The site on this bacterial monooxygenase posed a mixed chemical problem: an exposed strand edge offered backbone hydrogen bonds, while the neighboring helical surface interspersed nonpolar side chains with polar and charged ones. An 86-residue minibinder had to accommodate both. All structures and binding effects described here were computed, and none was measured.

Target sequence: MSSTMISGPRRKVALGLMKSEEADVTIEVLEAKYPDVEVHDFGTYWKIEGEGELRVEMDEIAEAIGRPMQLSQWLVIMATFVGRAHAGGDYFLVTSEMSYLEGDEAEAPGPTGS

Starting binder: SMSLDEEFKQKAIILAKKRGYKAEINKKDFLVIDFKDYRLLLKPGKDKKSFMAKLFPKKVLDKNSPEAKFLSEIYDILLDFLKKNQ

The predicted pose of the binder on its target:
Amino acid sequence: MSSTMISGPRRKVALGLMKSEEADVTIEVLEAKYPDVEVHDFGTYWKIEGEGELRVEMDEIAEAIGRPMQLSQWLVIMATFVGRAHAGGDYFLVTSEMSYLEGDEAEAPGPTGS
Amino acid sequence: SMSLDEEFKQKAIILAKKRGYKAEINKKDFLVIDFKDYRLLLKPGKDKKSFMAKLFPKKVLDKNSPEAKFLSEIYDILLDFLKKNQ
């Protein structure tokens, strides 16, 4: 029996990363960590879709890219996300909980392509 | 005294103005910064552990540009604010 709980309305999460070496490495790390992730090409950025959560550890990015990575440097390429974002000193996490970004404040021009 | 959310916004606005960029708080309480070909909307979450952010680029951001450095500095201010409020 799986210990995974798979019920609830907001299971999808997404992360939009501007195309870059950092984005390429992040995709590699996330694909290895989350076998169900899907990556879509939106022209200027990648859209990375997952289930439940996507967690990016700066130590894992730094190891894969071969140089130190501060969270604030990584956040530069983070164009958008779907879900609720959390950040610590060395990680970025988006979860399937309701995000303030998905409320009535989502009126800014230029969202991710469909 | 100033709320913690307002302290973050004040620091971010000061930095933006120092760089010659436009920054304001919109009617939905987002920090809105226009810097060259980019617009950033940013708001710390009510739980002070999360945040909302959306970058609207007119073009891919060059990591070596002053705009990328500025954006990194804005995120440094945000992360410091989140750390202080845990």

In the starting model, the binder's fourth strand paired with the target backbone, F51 with target A85 and L55 with target A79. The following loop lay over target M18, and the second helix met target L71, S72, L75 and V76. Each candidate was compared with the parent, the best design up to that point. Residues belong to the binder unless marked as the target's.

Candidate 1 combined A53V, L61F, K63H and L79N and was far inferior by the score. No reliable binding arrangement emerged. In the parent, L61 had rested on target M18 and V76, K63 had formed a salt bridge with target E22, and L79 had covered target L71, S72 and L75. A polar amide at 79 may have suited those leucines poorly, but no change was isolated.

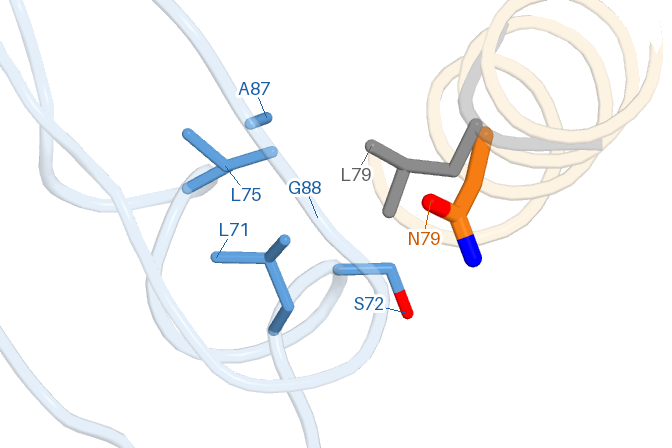
L79N near target L71, S72 and L75, with the candidate overlaid on the parent's pose (old side chain gray, new orange, target residues blue). In every panel, a dashed line is a polar contact in that particular model; some don't hold up in repeat predictions, and the text doesn't count them.

Candidate 2, with K43R, M52R, S72L and L79F, was predicted to destabilize the complex. Its placement was also uncertain. Charged arginine replaced a methionine lying against target Y100 and L101, and a bulkier ring replaced L79 at the helical contact. Either could have contributed.

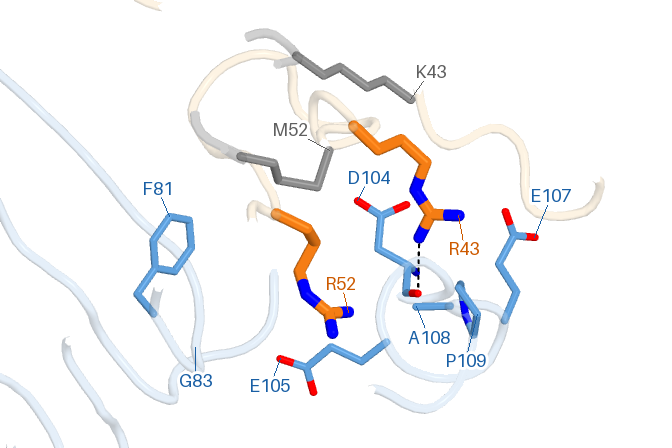
M52R and K43R with target F81, D104, E105 and E107.

D76N alone, in candidate 3, left the score essentially unchanged. Asparagine hydrogen-bonded to target S72 just as aspartate had, suggesting that this contact needed no negative charge. The starting design remained the parent.

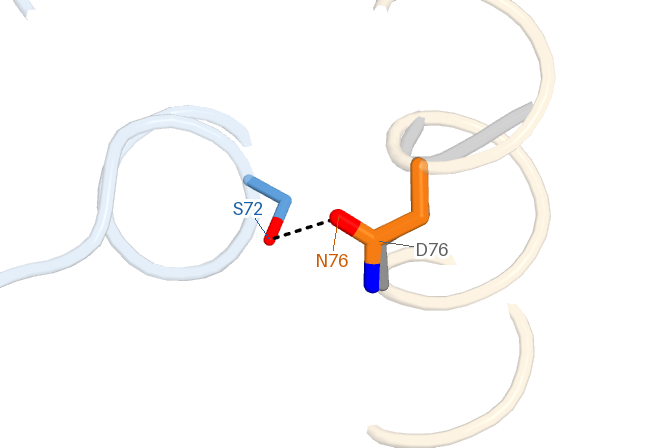
D76N beside target S72.

Candidate 4 carried E7K, S50T, M52Y and D76N and was predicted to stabilize the complex. T50 gave up the serine's hydrogen bond to target R84 but touched target A85 as well as R84 and H86. Y52 lay against target F81 and A106 instead of Y100 and L101. N76 kept its hydrogen bond, and position 7 had no persistent contact. The added methyl and aromatic ring plausibly improved packing, although neither was tested alone. All four changes were carried forward.

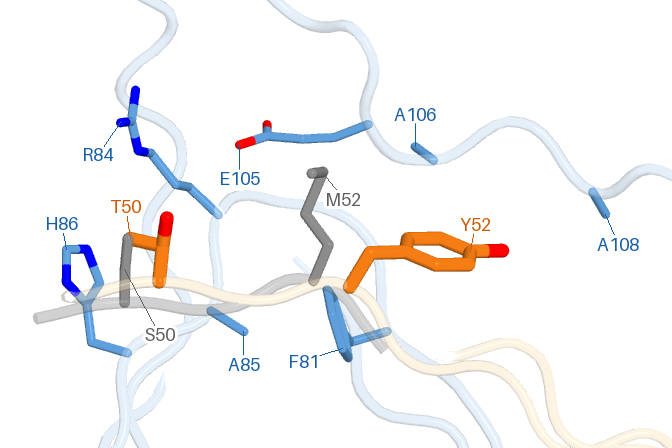
S50T and M52Y with target F81, R84, A85, H86 and A106.

With K43E, candidate 5 scored far below its parent. Neither residue at this third-strand position contacted the target consistently, yet the binder shifted, separating K54 from target T80 and L55 from target M18. Repulsion from nearby target D104 was one possible cause.

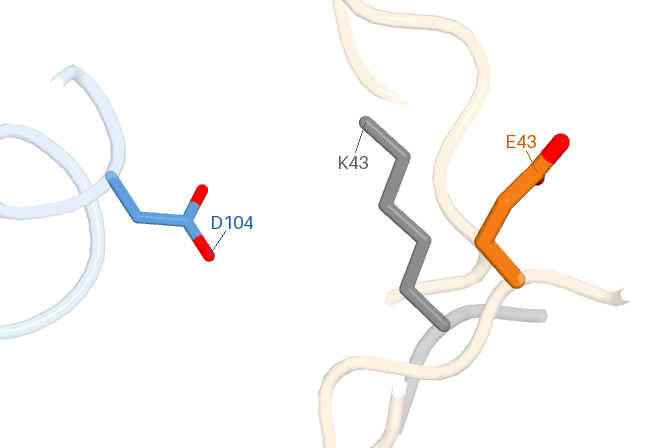
K43E near target D104.

Candidate 6, D5E, was superior by the score and became the parent. Position 5, in the first helix, stayed away from the target. V60 took over from L55 against target M18, but the contacts did not explain how so distant a change helped.

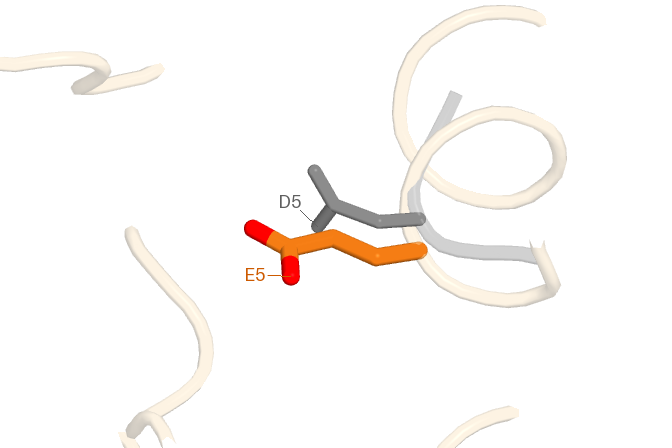
D5E, with no target residue close enough to be drawn.

Y52M, A53P, F56Y and K63Y, together in candidate 7, were predicted to destabilize the complex severely. M52 met target F81 where Y52 had met A108, and P53 formed a backbone hydrogen bond to target T80. Y63 traded the salt bridge with target E22 for contacts with S20, V76 and I77, while position 56 remained unengaged. The binder moved, and T50 left target A85 and H86. Proline, which lacks a backbone NH, may have distorted the strand, though its effect was not separable.

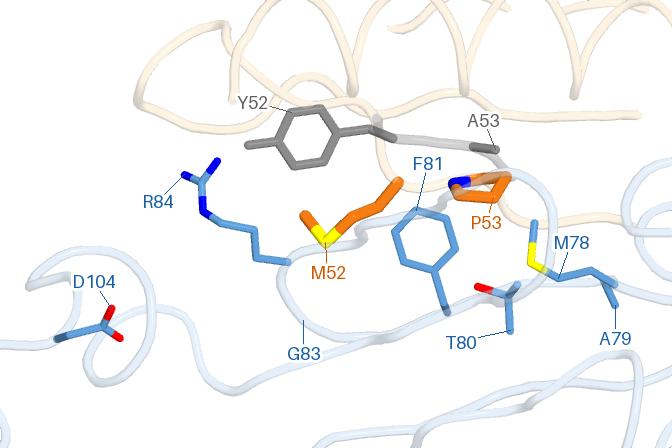
Y52M and A53P with target M78, T80 and F81.

Candidate 8 introduced only F51M and was far inferior by the score. The model no longer placed the binder reliably. F51 had bonded to the target A85 backbone while its ring nestled against target A85, A87 and F92. Flexible methionine presumably could not substitute for that broad, rigid surface.

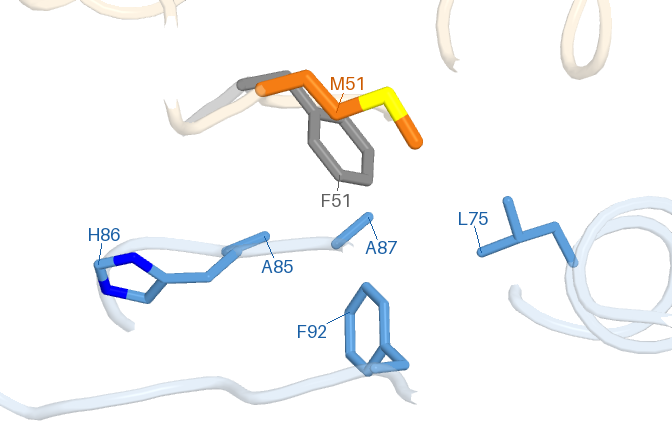
F51M near target A85, A87 and F92, with the candidate overlaid on the parent's pose.

S72M, in candidate 9, was predicted to stabilize the complex and was retained. The binder's serine had only grazed target S72, Q73 and V76, whereas methionine reached all three, probably filling a gap between the helices. L55 regained target M18 and K58 engaged target T44 and Y45, although L41 left target P109 and P57 left M18. Leucine here, in candidate 2, had been confounded by other changes.

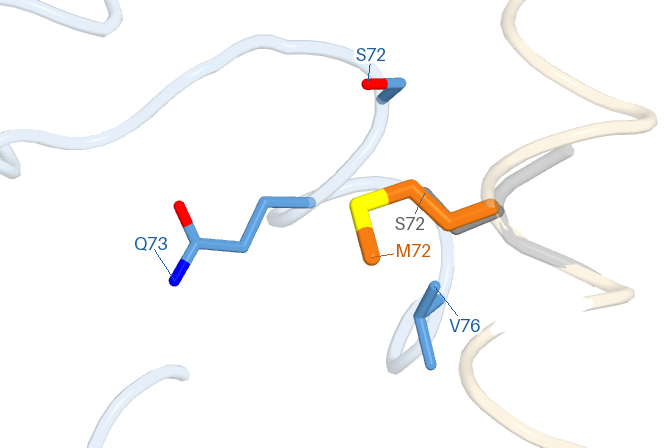
The binder's S72M with target S72, Q73 and V76.

Candidate 10 joined F30V, R39N, F51W and K54Q, and the score deteriorated sharply. Tryptophan still lay against target A85, A87 and F92, but the backbone bond to A85 disappeared as the binder shifted. Q54 only brushed target T80, on which lysine had rested, and K59 left target T44. V30 and N39 made little or no contact. The larger ring may have disturbed strand pairing, but it could not be blamed alone.

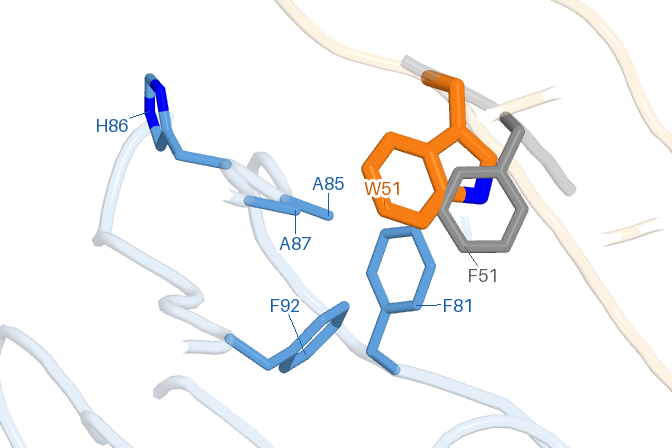
F51W with target A85, A87 and F92.

A large destabilization was predicted for V60E, candidate 11. Valine had covered target M18, whereas glutamate merely skimmed target K19, forming no salt bridge. L61 moved onto M18, evidently without compensating. A carboxylate was probably a poor replacement beside methionine's nonpolar side chain.

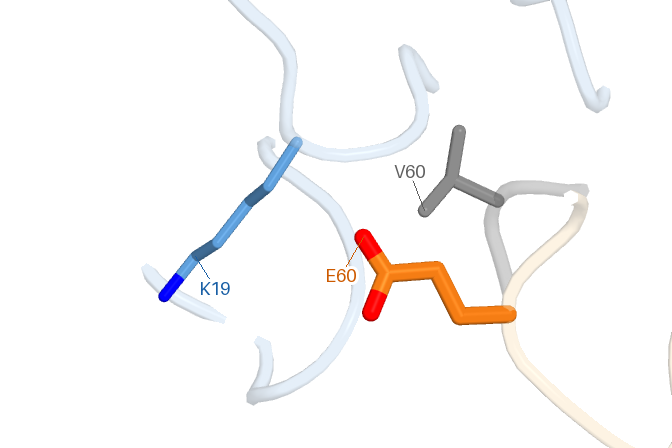
V60E near target K19, with the parent overlaid on the new pose.

Candidate 12, K59A, was likewise far inferior by the score. Lysine had lain along target T44, while alanine made only glancing contact with target M18. L61 again replaced V60 on M18, suggesting that the long side chain had helped position the loop.

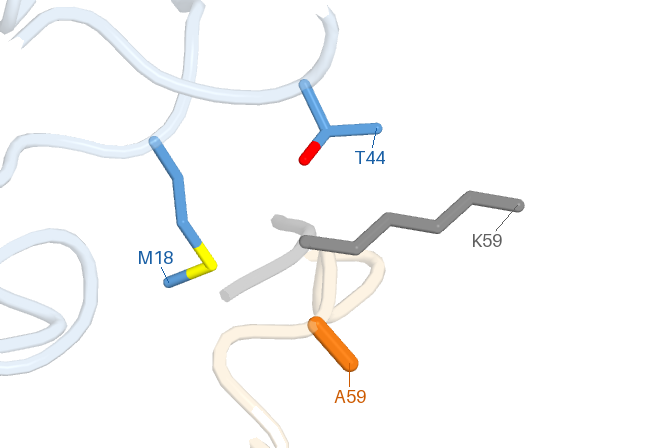
K59A with target M18 and T44.

L61F, in candidate 13, was predicted to destabilize the complex strongly. Leucine had only lightly touched target M18 and V76. Phenylalanine settled against V76, but V60 lost M18, so the ring may have gained its contact at the loop's expense. This change could also have contributed to the outcome of candidate 1.

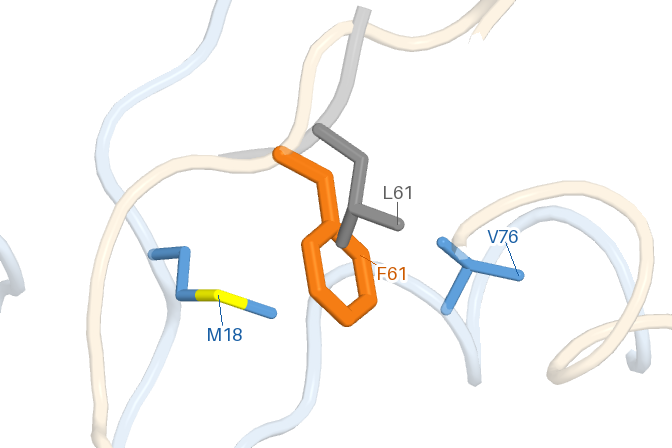
L61F with target M18 and V76.

Candidate 14 comprised K28R, L41E, K46R and K58H and fell far behind the parent by the score. Only position 58 had a persistent target contact. Lysine there had made a backbone hydrogen bond to target T44 and touched target Y45, A79 and T80, whereas histidine met target V82 instead. The binder shifted and V60 left target M18. Loss of the K58 contacts was a plausible but unisolated cause.

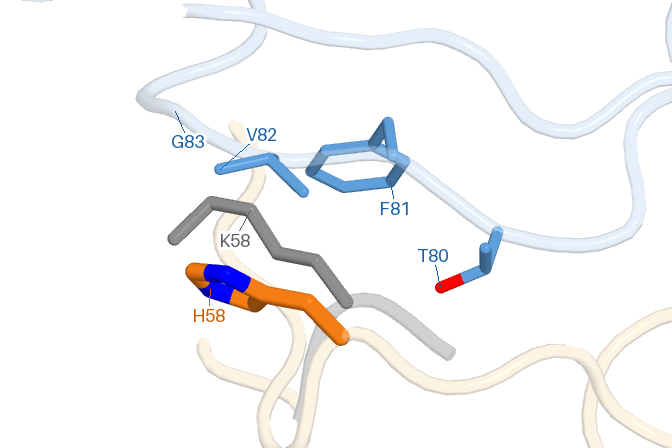
K58H near target T80, F81 and V82, with the parent overlaid on the new pose.

For candidate 15, with K49M, F51M, Y52G and L79I, the predicted destabilization was large. No dependable pose was obtained. F51M had sufficed for that in candidate 8, so little could be learned about the weakly contacting positions 49 and 52, or about isoleucine at the helical contact.

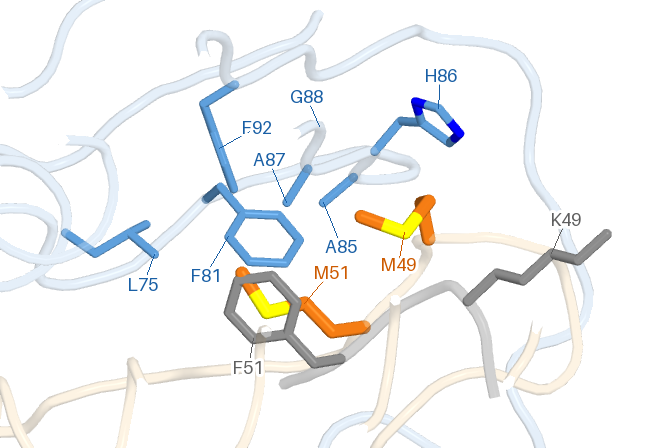
F51M and K49M with target A85, H86, A87 and F92.

Candidate 16, bearing R39E, G45K, K46F and Y75F, was inferior by the score. F75 preserved the tyrosine's contact with target L75, and the other three residues touched the target weakly at most. In a shifted pose, K48 and T50 gained hydrogen bonds to target R84 and A85, respectively, but F51 lost its backbone bond to A85 and T50 its packing on A85 and H86. The new bonds apparently did not offset the disturbed pairing.

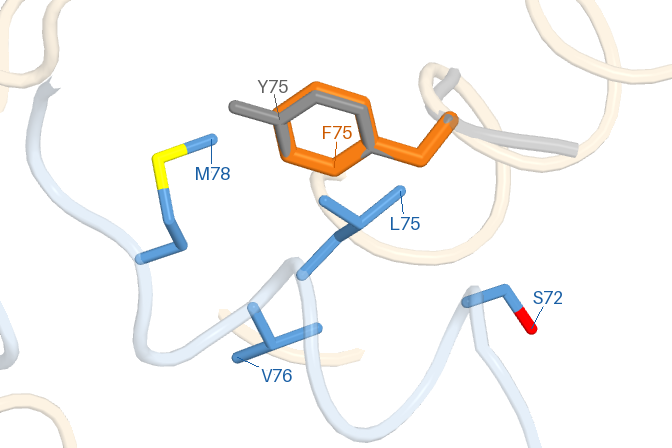
Y75F with target S72, L75 and V76.

Candidate 9 was the best design overall, carrying D5E, E7K, S50T, M52Y, S72M and D76N. It was far superior to the start by the score, and its interface was predicted with confidence.

Final binder: SMSLEEKFKQKAIILAKKRGYKAEINKKDFLVIDFKDYRLLLKPGKDKKTFYAKLFPKKVLDKNSPEAKFLMEIYNILLDFLKKNQ

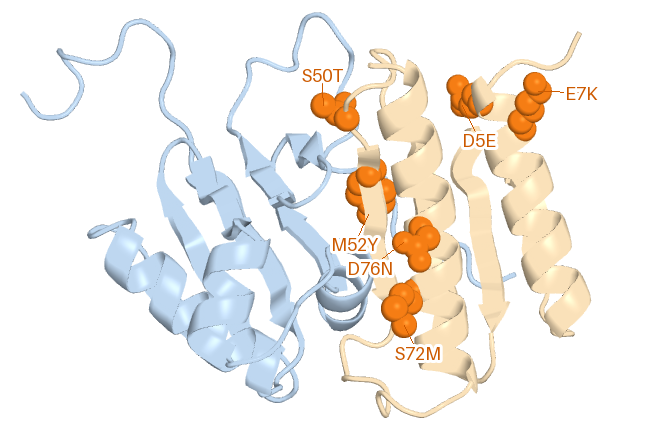
The final complex, with the target pale blue, the binder pale orange and side chains differing from the start as orange spheres.

The predictions favored a binder whose strand paired with target A85 and A79 through F51 and L55, with phenylalanine's ring against target A87 and F92. Beside it, D47 formed a salt bridge and T50 a hydrogen bond with target R84, though neither was tested alone. In the loop, the preferred pattern was a long side chain at 59 against target T44, compact nonpolar V60 on target M18, and K58 reaching target Y45. On the helix, it was methionine at 72 and either aspartate or asparagine at 76, with L71, Y75 and L79 covering target V76, L75 and L71. The predictions argued against methionine at 51, glutamate at 43 or 60, alanine at 59 and phenylalanine at 61, and against gaining contacts at the cost of the strand pairing or the loop's hold on target M18.